User: A lone phenylalanine sits in a loop between the strands that form this site on heat shock protein HspQ. I have a 91-residue minibinder for it.

Target: MGTVTKITRAKFSVGELIHHRLFDYRGVIVDVDGKCQAPDDWYDQVARSRPPKDKPWYHVLVHGSSQSTYVAEQNLEPDPSSDPIDHPLL

Starting binder: SKEVRVELVQGGLTFILSLRNGIYTFTAKDGNREEIVKIPESLADKMPDILVEELKDFLFANPKIRRYKPILLIFKKRLFRKILKAVEELQ

Predicted structure:
């Protein structure tokens, strides 16, 4: 066998500005998982939209707070604003 | 000779890491731009550091990203470490 190849795809990249479709906040993506890495009990308690676990999930620094979130791909869209993100780690 | 290859597509960015004959080849693409960095397997532990230094102009060409450079360098190194680990797992 000459070549072994693995390909993974995600809609957004680290550093990209996004907007959360449901909770209406902006943020910056700082990490991407190809699938949900959170424990099942976390998902059952907090992932109310029941998004697919086998699609990308993102770590997001939330604009206007000190918080970060862990968000499924279906809940994110490109940020319609290009204004800077305000977060203590940025 | 055997080649192991991982391709990661994130938004408009494509990163490809392959290993063949003891040499890592890392390719970064963003539409029209392509950068290639070759790293001996003996330097694998330093690869994330080498990649961010060699690719800094590529990684931070977008002004939106450039303003967050100090923190994003940390996360880009983590991303490159994940890609390296993925290649190592396929060996």
């Amino acid at each position: 066998m000459g070549t072994v190849t693995k390909i993974t795809r995600a809609k957004f990249s680290v550093g990209e500005l996004i907007h959360h479709r449901l909770f209406d906040y902006r943020g910056v993506i700082v990490d991407v998982d190809g699938k949900c890495q959170a424990p099942d009990d976390w998902y059952d308690q907090v992932a109310r939209s029941r998004p697919p676990k086998d699609k990308p999930w993102y770590h997001v620094l939330v604009h206007g707070s000190s918080q970060s979130t862990y968000v499924a791909e279906q809940n994110l869209e490109p940020d319609p604003s290009s204004d800077p993100i305000d977060h203590p780690l940025l | 000779s055997k080649e192991v290859r991982v391709e990661l597509v994130q938004g408009g960015l494509t990163f490809i890491l392959s290993l063949r004959n003891g040499i890592y080849t890392f390719t970064a693409k963003d539409g029209n731009r392509e950068e290639i960095v070759k790293i001996p397997e003996s330097l694998a532990d330093k690869m994330p550091d080498i990649l961010v230094e060699e690719l800094k102009d590529f990684l931070f060409a977008n002004p939106k990203i450039r303003r967050y450079k100090p923190i994003l360098l940390i996360f880009k190194k983590r991303l490159f470490r994940k890609i390296l680990k993925a290649v190592e797992e396929l060996q």

How do they meet?

Reply: The binder's first strand pairs with the target's backbone from G2 to A10, just before that phenylalanine, F12, while its second helix lies across the neighboring surface. Every structure and binding effect here comes from computation, not experiment. Each round mutates the binder and is compared with the parent sequence, the best design so far.

User: Binder V4 and V6 only graze target V4 and K6. What about V to L at position 4 and V to Y at position 6?

Reply: Predicted stability is about the same, so the parent sequence stays. L4 packs on target V4, and Y6 reaches K6 and hydrogen-bonds to T8, but binder R67 leaves target P84.

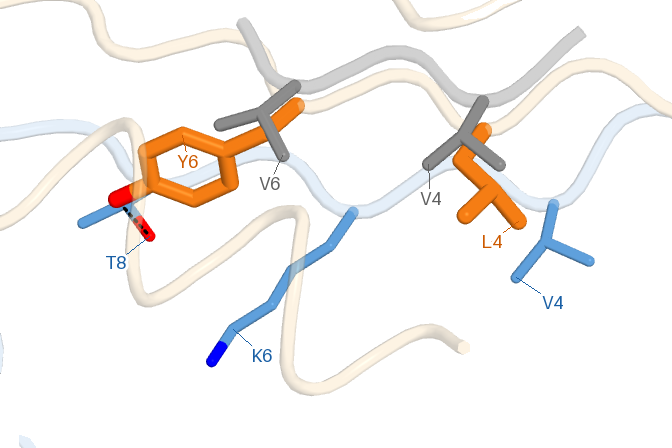
Mutations at positions 4 and 6 near target V4, K6 and T8, with old side chains gray, new ones orange and target residues blue. The close-ups each come from a single predicted structure, whose polar contacts are dashed; the text counts only contacts that most of the models share.

User: Binder K2 skims the target's N-terminus, while K82 forms salt bridges with target D31 and D33 and hydrogen-bonds to the V32 backbone. What of K to N at position 2 and K to R at position 82?

Reply: This is expected to be a far weaker binder, with no reliable pose. Arginine keeps the charge but may fit the site poorly, though either mutation could be responsible.

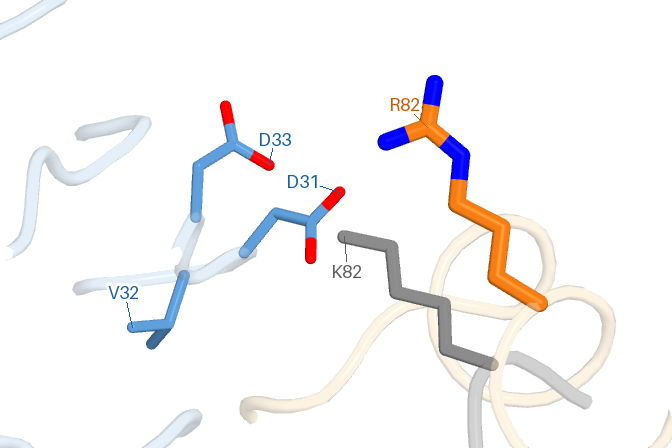
K to R at position 82, overlaid on the parent pose, beside target D31, V32 and D33.

User: Next are E to W at position 3 and K to Q at position 64, where the old side chains hydrogen-bond to target T3 and S82, respectively.

Reply: The pair is predicted to leave stability essentially unchanged and isn't kept. W3 preserves the backbone pairing without the side-chain bond, and Q64 rests on target L17. A new salt bridge from binder R78 to target D31 may compensate.

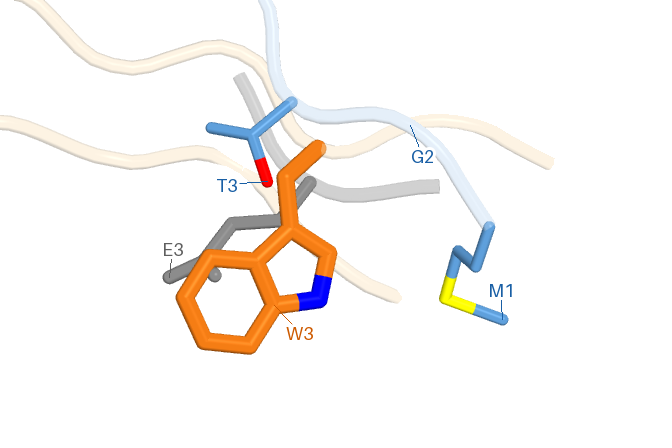
E to W at position 3, near target M1, G2 and T3.

User: Binder R5 pairs with the target strand and lies on T5; binder L72 touches target G15. How do R to Y at position 5 and L to Q at position 72 fare?

Reply: They are predicted to destabilize the complex. Y5 keeps the arginine's contacts, whereas Q72 hardly reaches the target, so lost helix packing is a plausible cause.

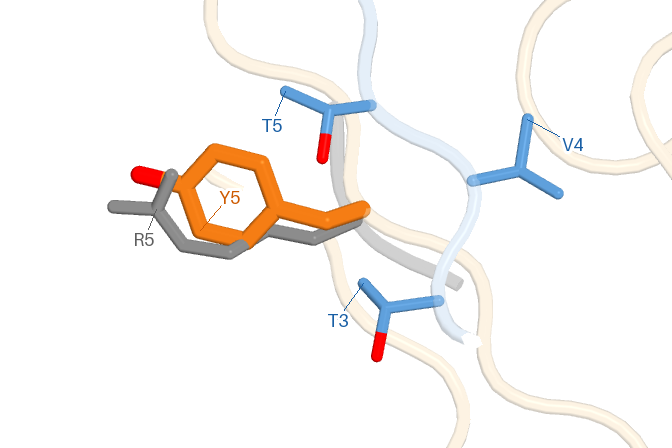
R to Y at position 5, beside target T3, V4 and T5.

User: What about E to Q at position 7 and Y to R at position 68? E7 pairs with the strand and packs against target I7; Y68 touches target L90 and hydrogen-bonds to the I85 backbone.

Reply: A much weaker binder is expected. Q7 keeps its backbone bonds but leaves I7, and R68 finds no lasting partner. Charge may suit this nonpolar neighborhood poorly.

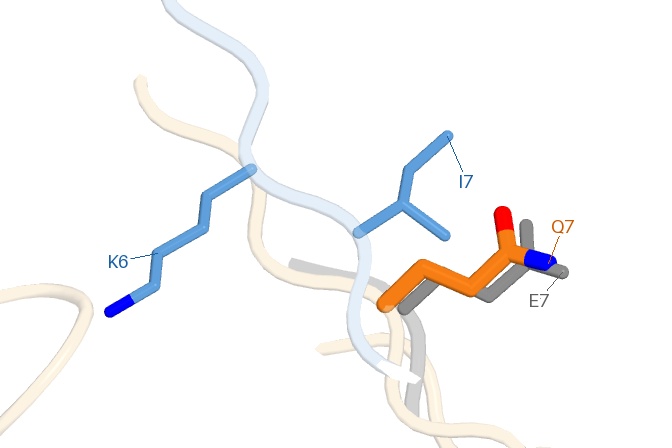
E to Q at position 7, near target K6 and I7.

User: Binder E3 and V9 pair with opposite ends of the target strand, lying on T3 and R9. Suppose E to K at position 3 and V to S at position 9?

Reply: Together they are predicted to destabilize the complex severely, and no dependable pose emerges. Serine favors strands less than valine, which might loosen the pairing, but the charge reversal could also matter.

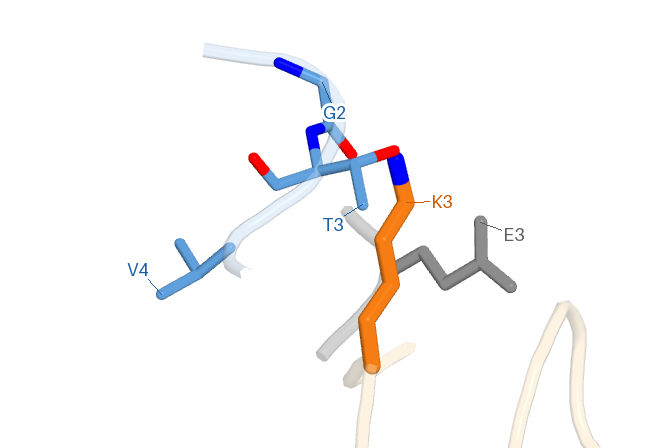
E to K at position 3, overlaid on the parent pose, near target G2, T3 and V4.

User: And V to L at position 9, again over target R9, with F to L at position 75, which rests on target V30?

Reply: The variant is expected to be a far weaker binder, and its placement is uncertain. Both substitutes for V9 lack its strand-favoring beta branch, a possible explanation, though neither is tested alone.

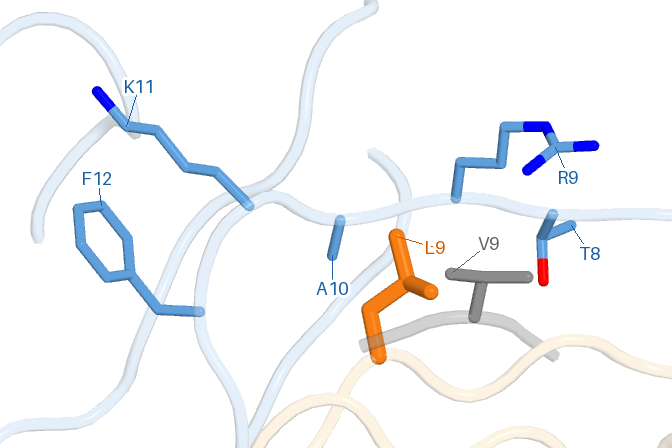
V to L at position 9, overlaid on the parent pose, beside target T8 through F12.

User: Binder L13 just brushes target S13. What does L to V at position 13 do?

Reply: Predicted binding barely moves, and the parent sequence stands. V13 makes no steady contact, but there was apparently little to lose.

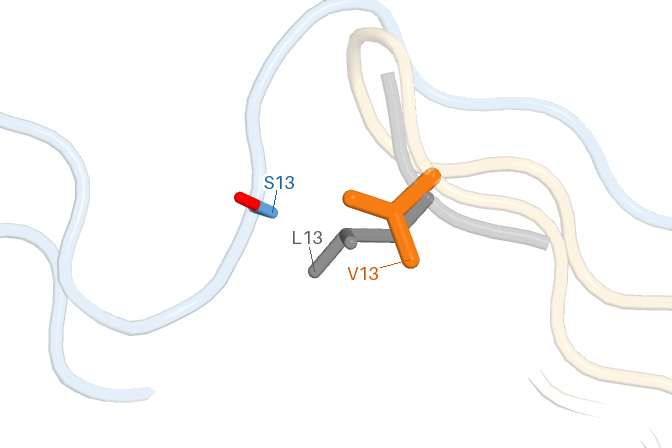
L to V at position 13, near target S13.

User: What about Y to L at position 68, where tyrosine reaches target I85 and L90?

Reply: This is expected to be a stronger binder and becomes the parent sequence. L68 settles against target V14, G15, V28 and V30, while binder R67 trades target P84 for a hydrogen bond to the G15 backbone. Leucine probably fits this hydrophobic patch better than bulky tyrosine or charged arginine.

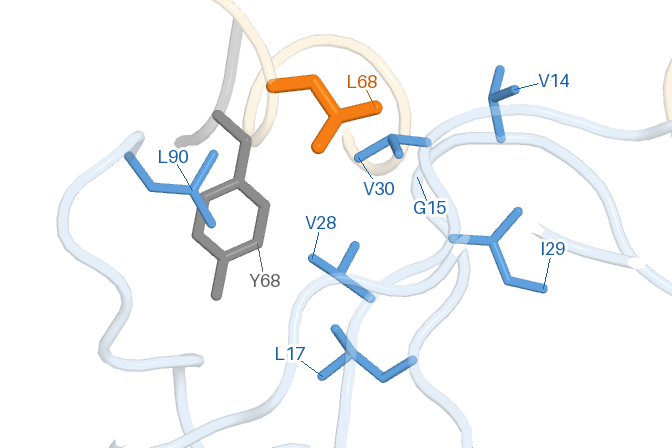
Y to L at position 68, among target V14, G15, V28 and V30.

User: Binder K76 now grazes target V14, and K82 still bridges target D31 and D33. What of K to F at position 76 and K to Y at position 82?

Reply: Sharp destabilization of the complex is predicted. F76 packs on V14, but Y82 holds no steady contact, so the lost salt bridges likely outweigh that gain.

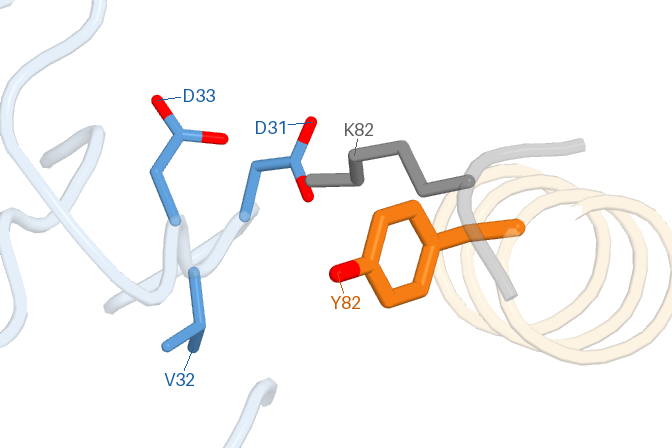
K to Y at position 82, beside target D31, V32 and D33.

User: Suppose K to Y at position 82 comes instead with I to K at position 71, which packs against target L89 and L90?

Reply: Again a much weaker binder is expected, now without a trustworthy pose. The pair removes a charge beside aspartates and adds one beside leucines, and both could hurt.

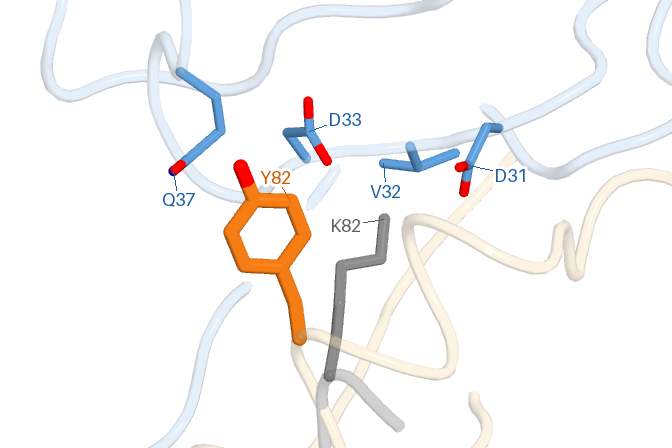
K to Y at position 82, overlaid on the parent pose, near target D31, V32, D33 and Q37.

User: Then K to H at position 64 and K to D at position 82? K64 touches target G15 and forms a salt bridge with E16, while K82 faces the aspartates.

Reply: These are predicted to destabilize the complex greatly, leaving the pose unresolved. D82 would probably repel target D31 and D33, and the mostly neutral histidine may also contribute.

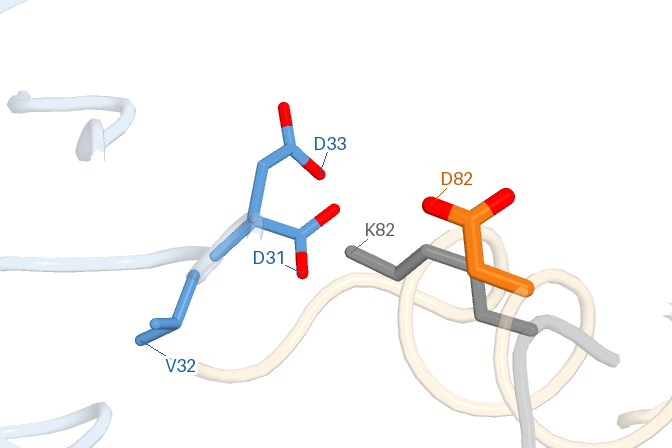
K to D at position 82, overlaid on the parent pose, beside target D31, V32 and D33.

User: Binder K2 skims the N-terminus; R67 bonds to the target's G15 backbone and lies on L17. How about K to T at position 2 and R to H at position 67?

Reply: The result is expected to be a weaker binder. T2 remains marginal, H67 touches target P84 instead, and binder L68 loses target V14. Histidine may be too short to replace arginine's bond.

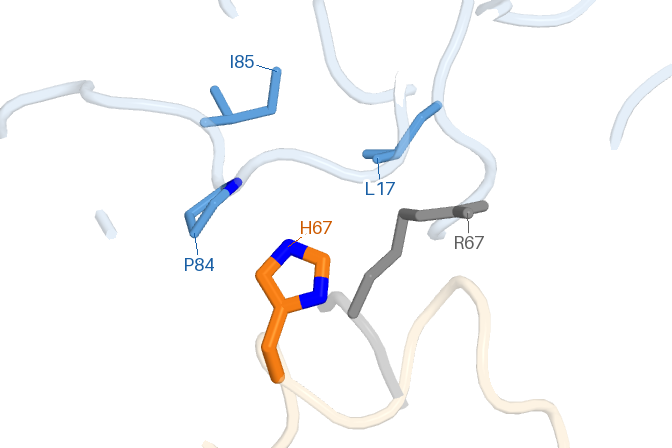
R to H at position 67, with the old binder overlaid on the new pose, near target L17, P84 and I85.

User: What does I to K at position 71, against target L89 and L90, do alone?

Reply: It is predicted to destabilize the complex. K71 keeps only L90, and binder L68 slips off target V14 and V30, suggesting that charge disturbs the helix's seating. The drop is smaller than when Y82 accompanies it, which also implicates the loss of K82.

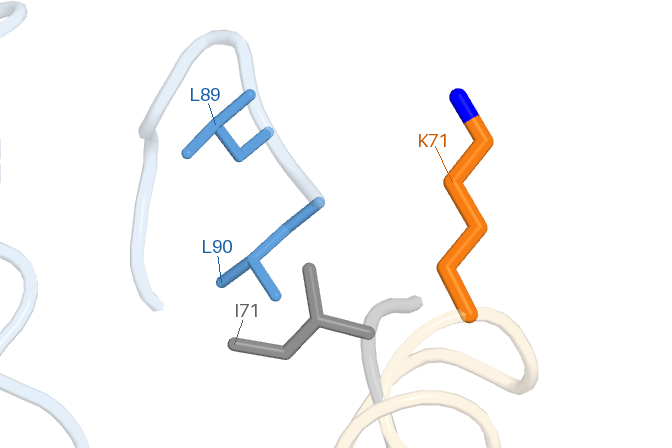
I to K at position 71, with the old binder overlaid on the new pose, beside target L89 and L90.

User: Now I to L at position 71, by those same leucines, and F to V at position 75, which touches target V30 and D31?

Reply: The pair is predicted to stabilize the complex and is carried forward. L71 packs on target L89, and V75 on V14 and V30. Compact hydrophobic side chains may seat the helix better, though the credit can't be divided.

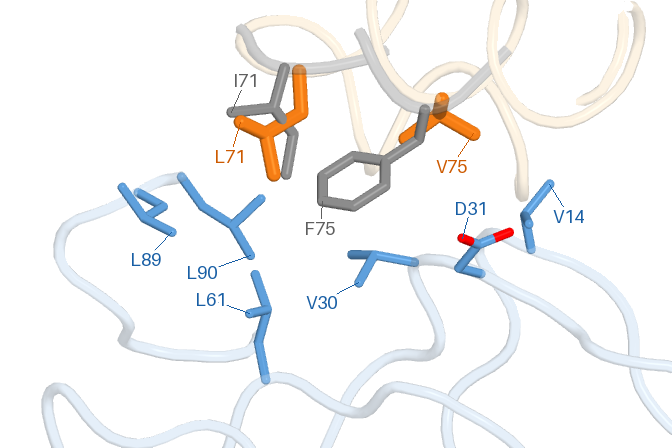
Mutations at positions 71 and 75, near target V14, V30, D31, L89 and L90.

User: Binder K64 contacts target G15 and bridges E16, while I65 scarcely meets target V14. What about K to N at position 64 and I to Y at position 65?

Reply: A stronger binder is expected, making this the parent sequence. N64 hydrogen-bonds to target S13 while still touching G15 and E16, and Y65 packs on V14. Together they seem to more than repay the lost salt bridge.

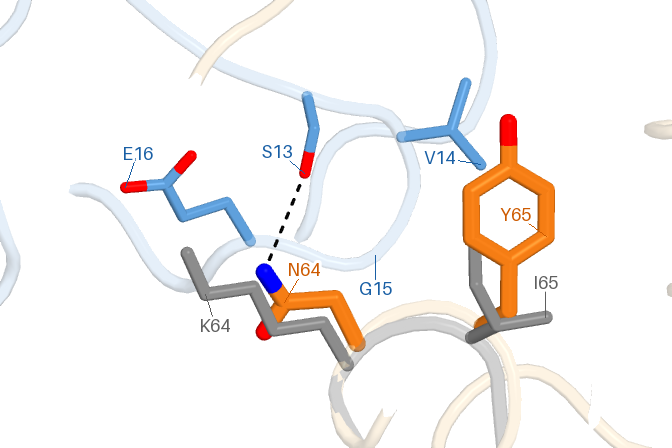
Mutations at positions 64 and 65, beside target S13, V14, G15 and E16.

User: Binder Q10 lies against target S13 and V32. What follows from Q to A at position 10?

Reply: That mutation is predicted to destabilize the complex. Alanine retains S13 but loses V32, probably because it is too short.

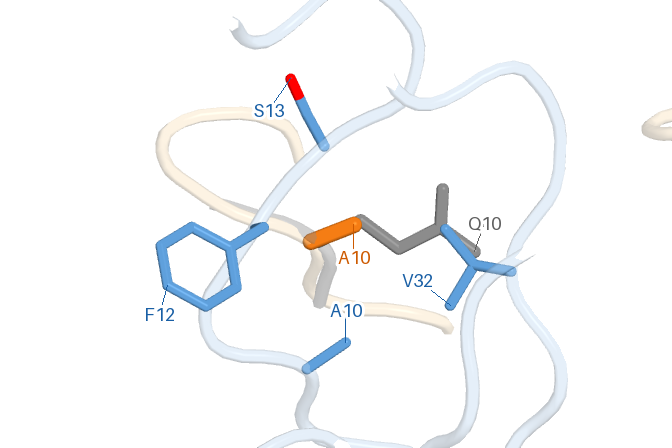
Q to A at position 10, near target A10, F12, S13 and V32.

User: And E to D at position 3 with L to A at position 13? E3 bonds to target G2, T3 and V4; L13 brushes target S13.

Reply: This is expected to be a weaker binder, so the parent sequence stays. D3 loses the hydrogen bonds to G2 and T3, and A13 has no steady contact. Since tryptophan keeps the G2 pairing, fraying of the strand's end may matter most.

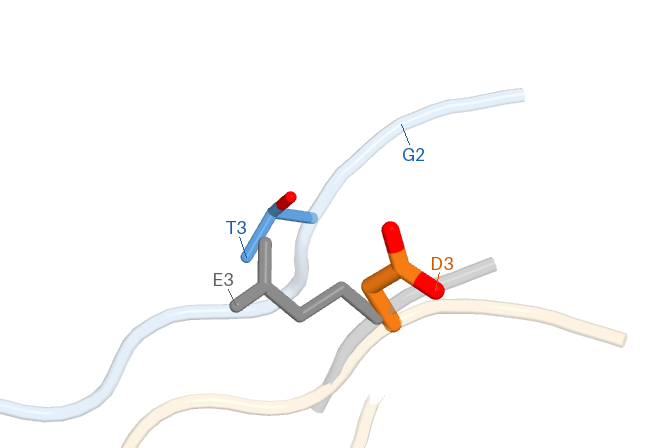
E to D at position 3, beside target G2 and T3.

User: Which design comes out best?

Reply: The one carrying N64, Y65, L68, L71 and V75. It is expected to be a far stronger binder than the start, with a confidently predicted interface.

Final binder: SKEVRVELVQGGLTFILSLRNGIYTFTAKDGNREEIVKIPESLADKMPDILVEELKDFLFANPNYRRLKPLLLIVKKRLFRKILKAVEELQ

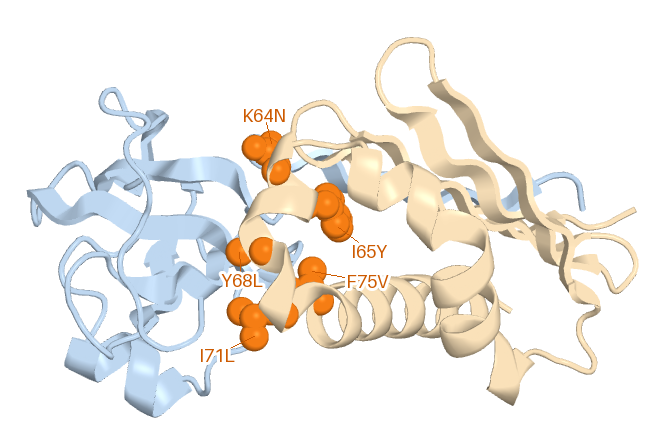
The final complex, with the target pale blue, the binder pale orange and mutated side chains as orange spheres.

User: So what does this target want?

Reply: The predictions favor a binder strand paired through positions 3, 5, 7 and 9, with valine retained at 9 and a side chain at 10 long enough to reach target V32. On the helix, they favor compact hydrophobic residues at 68, 71 and 75 against target V14, V28, V30 and L89. Beside these, binder N64 and R67 bond to target S13 and G15, Y65 covers V14, and K82 meets D31 and D33.

They disfavor charge at 71 and probably 68, shortening Q10, and replacing K82, although that lysine is only changed alongside other mutations. Extra contacts from binder positions 4 and 6 bring no predicted gain.